A binder to this site on a ParE-like toxin has to cover exposed hydrophobic side chains while accommodating the charged groups around them. The target is a type II toxin-antitoxin protein from Methanomicrobia, possibly a single domain of it, and the binder is a 120-residue nanobody. All structures and effects described here come from computation, and none has been measured in an experiment.

Target sequence: MIFSRTTMFELKFHPAVKKDLKKIGKSVAREIKDKHFRNIKENPSTSENLSHMFKGLKSYHFKSGTVEYRIIHEIYECENIVIVLLIGKRENLYSKLKRRID

Starting nanobody: QVQLQESGGGLVQPGGSLRLSCAASGFTVYIYVMSWVRQAPGEGREWVSSIFRWIDDTWYADSVKGRFTIARDNVKNTLYLLMDSLKSDDTAVYYCARTGNLVTLEGDSWGQGTQVTVSS

Computed backbone of the complex, before any changes:
Amino acid sequence: MIFSRTTMFELKFHPAVKKDLKKIGKSVAREIKDKHFRNIKENPSTSENLSHMFKGLKSYHFKSGTVEYRIIHEIYECENIVIVLLIGKRENLYSKLKRRID
Amino acid sequence: QVQLQESGGGLVQPGGSLRLSCAASGFTVYIYVMSWVRQAPGEGREWVSSIFRWIDDTWYADSVKGRFTIARDNVKNTLYLLMDSLKSDDTAVYYCARTGNLVTLEGDSWGQGTQVTVSS
Repeated sequence: MIFSRTTMFELKFHPAVKKDLKKIGKSVAREIKDKHFRNIKENPSTSENLSHMFKGLKSYHFKSGTVEYRIIHEIYECENIVIVLLIGKRENLYSKLKRRID
Repeated sequence: QVQLQESGGGLVQPGGSLRLSCAASGFTVYIYVMSWVRQAPGEGREWVSSIFRWIDDTWYADSVKGRFTIARDNVKNTLYLLMDSLKSDDTAVYYCARTGNLVTLEGDSWGQGTQVTVSS
């Protein structure tokens, strides 16, 4: 039997993500912590690639109710680490991201 | 022009401490992974420590973990390496580098280095 490497990534957070979670509300924040962070930890490479000025970053997409959300992150594959940079609704995502990482 | 200038090296006894500084110009240290790498006489380079961009999280080689601390001052645009409990094995030229990742010897900008000598 050939060994298949499947590793859970460790999440690290931009300091402002705590405020992001507060803004989106308790119910969605719990869904993120219980489900979406786990999904990212298990396979962060399946998140959508961002391009242009955000090349190298990933966008994890999910919908809660009728609202579309994004979790923006960066993968450090060799170190088995993912940095979560921004959590929010799709609206104004890129302007928020630019302010966050510049 | 991207420049990195290390300072703070010197001669110290075993068990002693030093603080290395790396002044950066031409770019902002906050938006890059920054690393310390060392090279002992007659040896290859050894990765020592890195600090993540955007966050204060840090990563260390096993040989220095618990003794060395990497830090970043975004106002002064300066990287530091605080070295405690120094051993003779820590004798090396220490370089700061702008690297593309953690735990790497691949940097796109390097300083000239600062000598650290640990001897009784």

Residues are numbered sequentially along each chain, not by an antibody scheme. In the starting model, CDR2 supplies most of the interface. Its Phe52, Trp54, Ile55 and Trp59 cover a surface that includes the target's Ile81, Ile83, Leu85 and Ile101, while its Arg53 and Asp57 form salt bridges with target Glu74 and Lys12, respectively. Val33 in CDR1 meets target Tyr76, and CDR3 lies against Tyr76 and Glu79. Each mutant is made from, and compared with, the working design, meaning the best sequence so far.

## Mutant 1: I55M+V103Y

With I55M+V103Y, the modelled interaction gets much weaker. Binder Ile55 normally rests against target Lys12, His14 and Ile83, and binder Val103 against Glu79. The mutant has no reliable pose. Both swaps replace a compact, branched side chain with a longer one, and either may fit poorly.

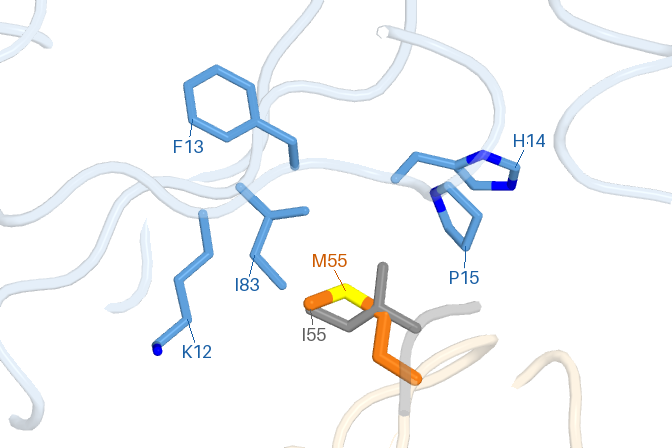
I55M near target Lys12, His14 and Ile83, with the old side chain gray, the new one orange and target residues blue. Throughout, dashed lines are the polar contacts of just the one model drawn; the discussion ignores those that don't recur across predictions.

## Mutant 2: Y30R+L102D

Y30R+L102D brings a large predicted loss. Binder Tyr30 only grazes target His14 and Arg100, whereas binder Leu102 lies against Tyr76 and Glu79. Aspartate would put a negative charge near that glutamate, a plausible penalty, although the mutant cannot be placed with confidence and the arginine may contribute.

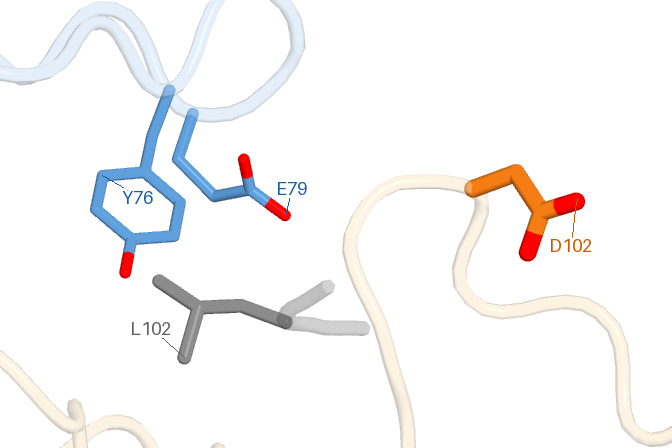
L102D laid onto the working design's pose, with target Tyr76 and Glu79.

## Mutant 3: W59D+L102Y

The W59D+L102Y mutant is predicted to bind far more weakly. Binder Trp59 covers target Ile81, a job ill suited to a small, charged aspartate. Tyrosine may also be too bulky for the leucine's place beside target Tyr76. No dependable pose emerges to distinguish these explanations.

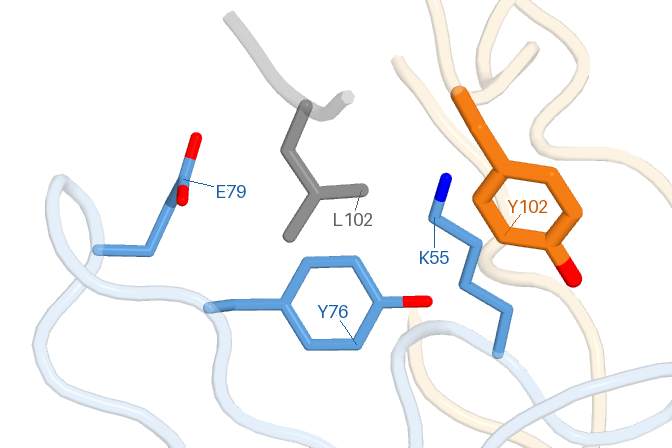
L102Y overlaid on the earlier pose, beside target Lys55, Tyr76 and Glu79.

## Mutant 4: R53L+N101K

R53L+N101K weakens the modelled interaction sharply. Leucine cannot reproduce the salt bridge from binder Arg53 to target Glu74. Binder Asn101 only brushes target Tyr76 and Glu79, and while a lysine might reach the acid, the mutant's placement is too uncertain to tell.

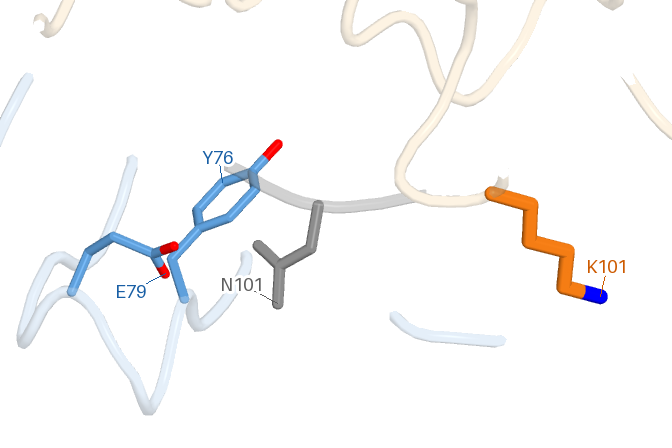
N101K superimposed on the earlier pose, with target Tyr76 and Glu79.

## Mutant 5: W54L

W54L alone produces a large predicted loss. Binder Trp54 contacts target Leu57, Glu74, Leu85 and Ile101, and hydrogen bonds to the backbone of Ile101. With leucine the binder finds no convincing pose, which suggests that hydrophobicity alone is not enough here.

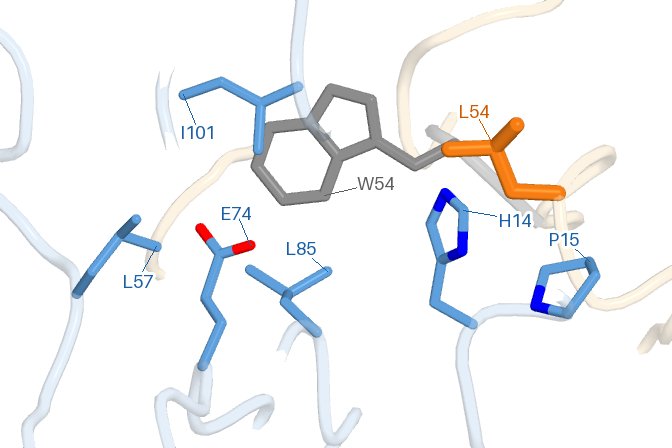
W54L among target Leu57, Glu74, Leu85 and Ile101.

## Mutant 6: R53I+L102I

Predicted binding is much weaker with R53I+L102I. The first swap removes the partner of target Glu74, and the second moves a branch closer to the binder's backbone beside target Tyr76. The resulting pose is unreliable, so the shares of charge and shape remain unknown.

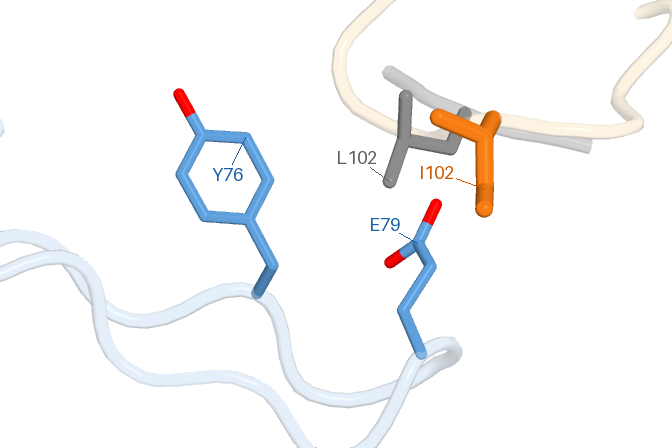
L102I beside target Tyr76 and Glu79.

## Mutant 7: W54N

Under W54N, the modelled interaction gets far weaker. Asparagine can donate a hydrogen bond, as tryptophan does, but offers little nonpolar surface to target Leu85 and Ile101. That missing surface probably explains why the binder no longer settles into a clear position.

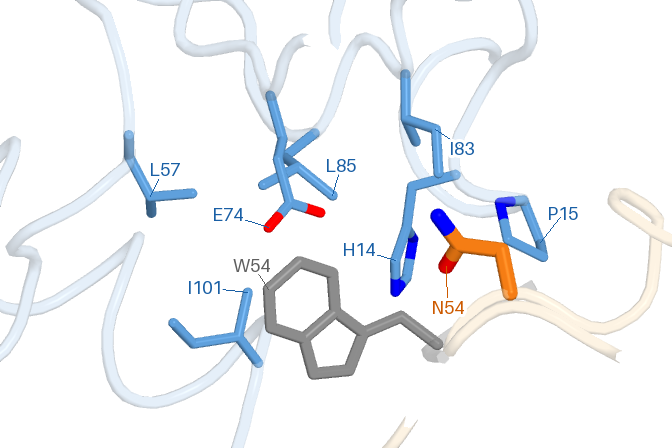
W54N laid onto the earlier pose, among target Leu57, Glu74, Leu85 and Ile101.

## Mutant 8: R53Y+N101D

R53Y+N101D gives a large predicted loss. The binder loses a positive charge near target Glu74 and gains a negative one near Glu79. Both changes look unfavorable for this acidic stretch, though there is no trustworthy pose to confirm it.

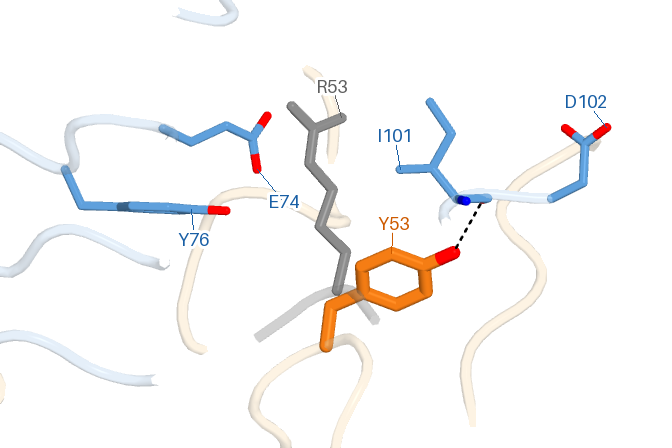
R53Y with target Glu74, Tyr76, Ile101 and Asp102.

## Mutant 9: L102E

The L102E mutant is expected to bind much more weakly. Its pose is uncertain, but this single swap shows that binder position 102 is sensitive on its own. Glutamate probably repels target Glu79 and covers the Tyr76 ring less well than leucine.

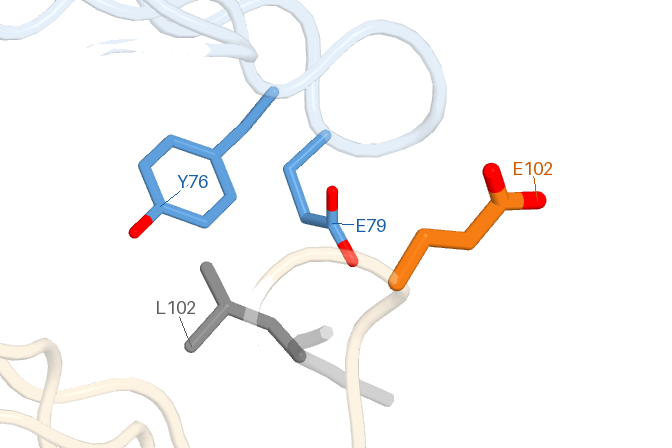
L102E overlaid on the earlier pose, next to target Tyr76 and Glu79.

## Mutant 10: R53F+I55V

R53F+I55V is a predicted loss, though a smaller one than those above. Phenylalanine gives up the salt bridge to target Glu74, and valine shortens the side chain facing Lys12, His14 and Ile83. With the pose unresolved, the contacts do not explain the milder result. The starting sequence remains the working design.

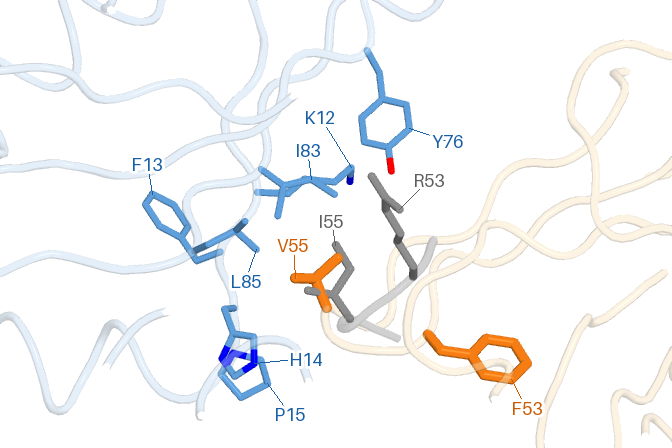
R53F+I55V on the earlier pose, with target Lys12, His14, Tyr76 and Ile83.

## Mutant 11: W54F+L102P

With W54F+L102P, the modelled interaction gets much stronger, and this becomes the working design. Binder Phe54 keeps target Leu85 and Ile101 and adds His14, giving up Leu57, Glu74 and the backbone hydrogen bond. Binder Pro102 touches the same Tyr76 and Glu79 as leucine. Elsewhere, binder Ile31 now meets target Asp102, and binder Phe52 trades target Lys12 for Glu79.

The smaller aromatic ring may seat better, and proline may stiffen CDR3 in a useful shape. Because the swaps arrive together, neither can take the credit alone.

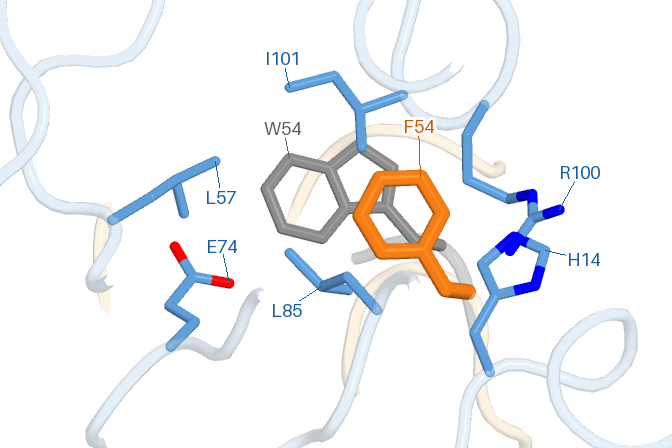
W54F among target His14, Leu57, Glu74, Leu85 and Ile101.

## Mutant 12: F54Q+P102L

F54Q+P102L causes a large predicted loss. A flexible, polar glutamine replaces the ring lying against target His14, Leu85 and Ile101, while restoring leucine removes proline's restraint on CDR3. Either change could account for the lack of a well-defined pose.

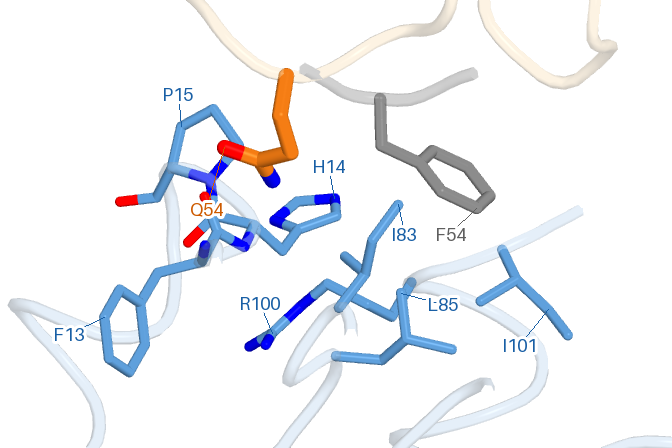
F54Q laid onto the earlier pose, near target His14, Leu85 and Ile101.

## Mutant 13: F54G+P102V

The F54G+P102V mutant is predicted to bind far more weakly. Glycine leaves no side chain to cover target Leu85 and Ile101, and may loosen CDR2. Valine keeps a small nonpolar group for target Tyr76 but lacks proline's ring. The model cannot position this binder reliably.

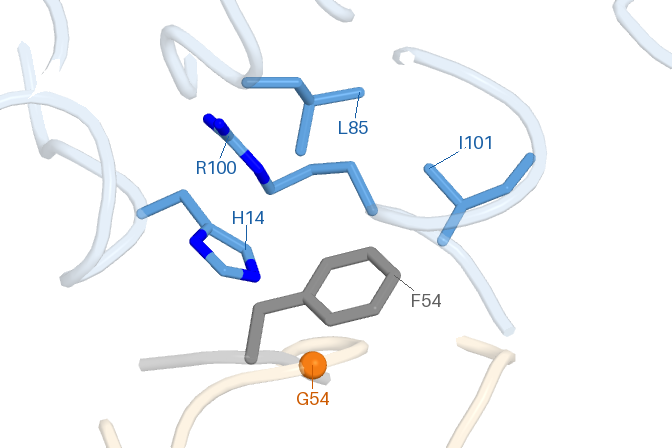
F54G with target His14, Leu85, Arg100 and Ile101.

## Mutant 14: Y30R+W59Y

Y30R+W59Y makes the modelled interaction much weaker. In the working design, binder Trp59 spans target Glu79 and Ile81, while binder Tyr30 skims His14 and Pro15. Tyrosine may be too small to stand in for tryptophan. However, the pose is doubtful and both mutants carrying Y30R lose, so the arginine could also be responsible.

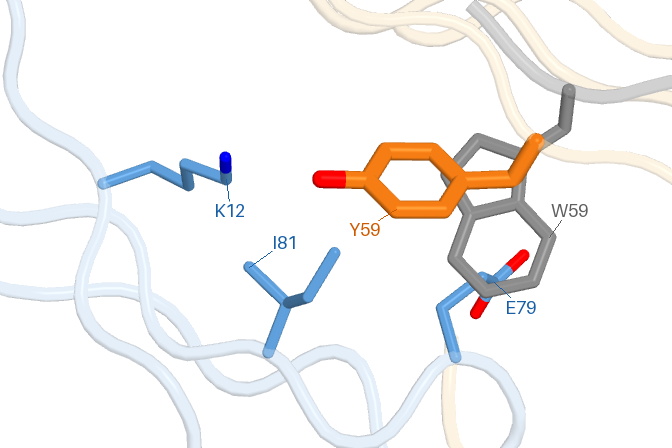
W59Y beside target Lys12, Glu79 and Ile81.

## Mutant 15: I31S+G100K

I31S+G100K yields a predicted gain, and both swaps are carried forward. Where binder Ile31 simply leans on target Asp102, Ser31 hydrogen bonds to its backbone. A small hydroxyl group plausibly suits this polar end of the target chain. Binder Lys100, like the glycine before it, hardly reaches target Tyr76, but its charge could still help near an acidic surface.

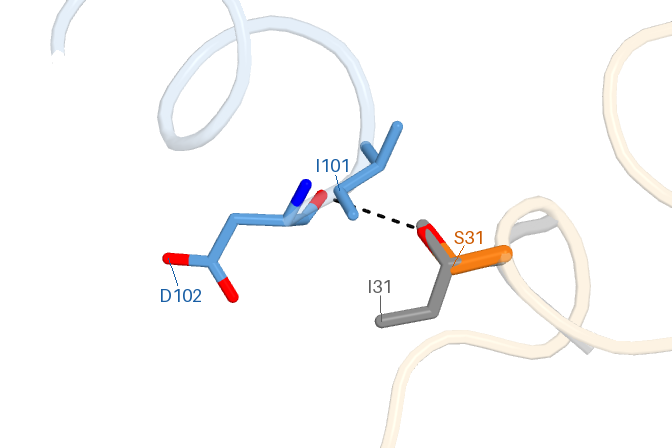
I31S next to target Ile101 and Asp102.

## Mutant 16: V33F+F54L

A large predicted loss follows V33F+F54L. Binder Phe33 still meets target Tyr76, but binder Phe52 and Pro102 lose that contact, as if crowded out. Binder Leu54 holds target Leu85 and Ile101 but not His14, and the hydrogen bond from binder Ser31 disappears. New contacts do not compensate: binder Tyr30 hydrogen bonds to target His14 and touches Asp102, and binder Ile55 reaches His14.

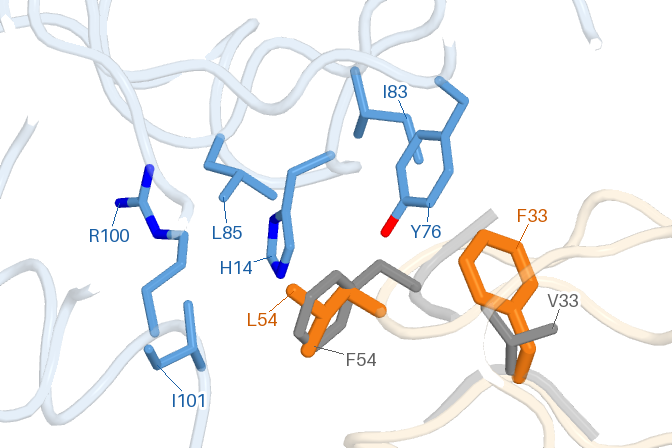
V33F+F54L with target His14, Tyr76, Leu85 and Ile101.

## Mutant 17: V33L

With V33L, predicted binding is much weaker. Binder Val33 sits against target Tyr76, whereas leucine makes no consistent contact with the target despite its extra carbon. The position seems to need valine's short, branched shape.

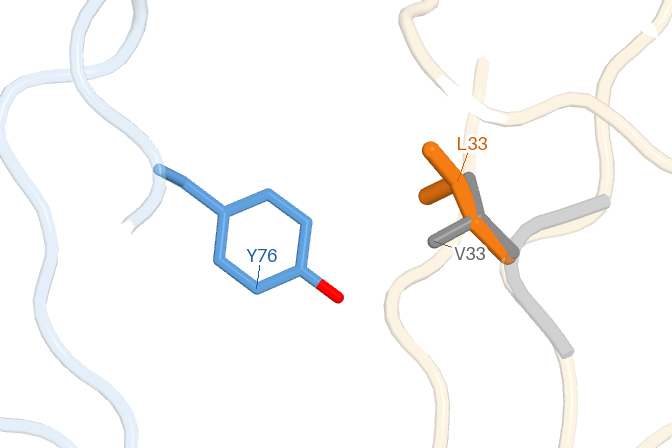
V33L beside target Tyr76.

## Mutant 18: N101R

The N101R mutant is predicted to bind more tightly and becomes the working design. Binder Asn101 makes only glancing contact with target Tyr76. Arginine extends along Tyr76, Cys78 and Glu79 and forms a salt bridge with Glu79. The gain belongs to this one swap, probably through both its reach and its charge.

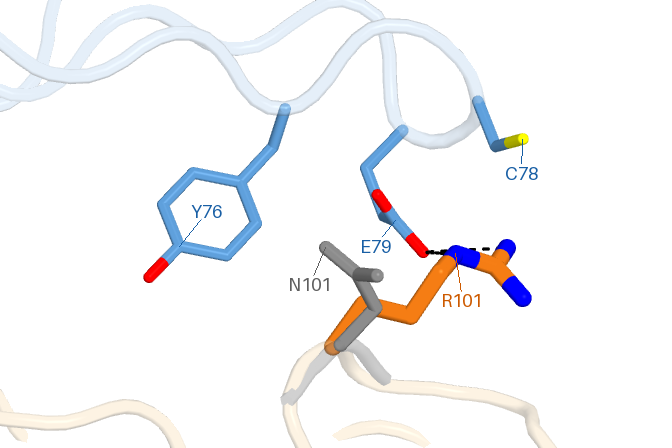
N101R with target Tyr76, Cys78 and Glu79.

## Mutant 19: S31D+R101W

S31D+R101W leaves the modelled interaction far weaker. Binder Asp31 loses the backbone hydrogen bond and scarcely contacts target Asp102, perhaps because the acids repel. Binder Trp101 keeps target Tyr76 but loses Cys78 and Glu79, salt bridge included. Added contacts from binder Phe52 to target Glu79 and binder Ile55 to target Ile83 do not make up the difference.

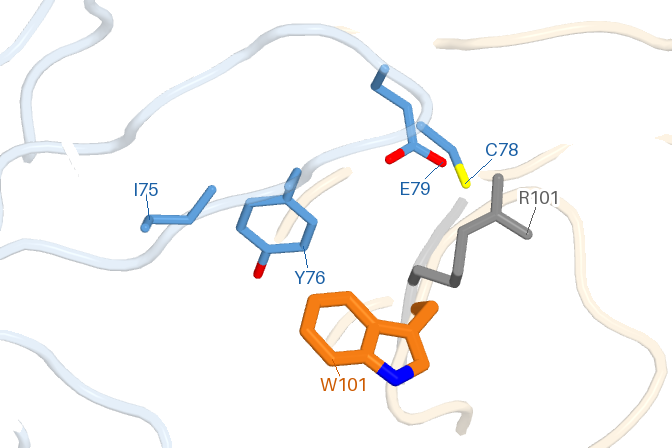
R101W near target Ile75, Tyr76, Cys78 and Glu79.

## The resulting design

The best design of the series carries I31S+W54F+G100K+N101R+L102P. It is predicted to bind much more tightly than the start, and its interface is modelled with confidence.

Final nanobody: QVQLQESGGGLVQPGGSLRLSCAASGFTVYSYVMSWVRQAPGEGREWVSSIFRFIDDTWYADSVKGRFTIARDNVKNTLYLLMDSLKSDDTAVYYCARTKRPVTLEGDSWGQGTQVTVSS

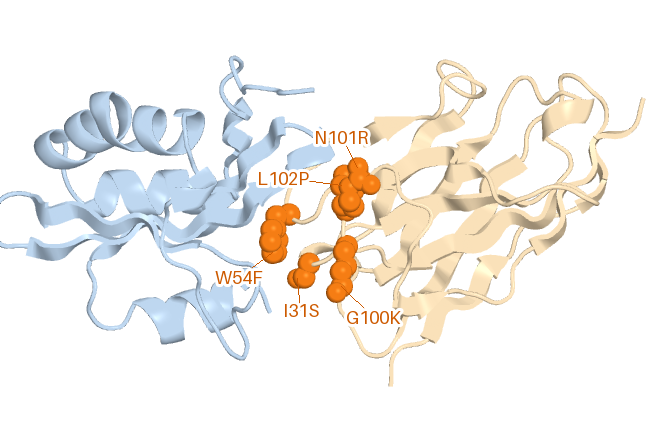
The whole final complex, with the target pale blue, the binder pale orange and side chains that differ from the start as orange spheres.

## What this target wants

The predictions favor aromatic cover from CDR2 over the target's hydrophobic strands. Binder Phe52 lies on target Tyr76, Ile81 and Ile83, binder Phe54 on His14, Leu85 and Ile101, and binder Trp59 on Glu79 and Ile81. Around target Tyr76 they favor the binder's compact Val33 and Pro102, although proline's benefit is seen only together with Phe54.

At the polar margins they favor matched partners: binder Arg53 for target Glu74, binder Asp57 for target Lys12, binder Arg101 for target Glu79, and binder Ser31 for the backbone of target Asp102. Of these, only Arg101 is tested by a single swap. The roles of Asp57 and Phe52 rest on modelled contacts alone.

The clearest things to avoid in the binder are a nonaromatic residue at 54, a larger side chain at 33 and an acid at 102. Replacing Arg53 or Trp59 also accompanies a predicted loss every time, though always alongside another swap, so both are best kept.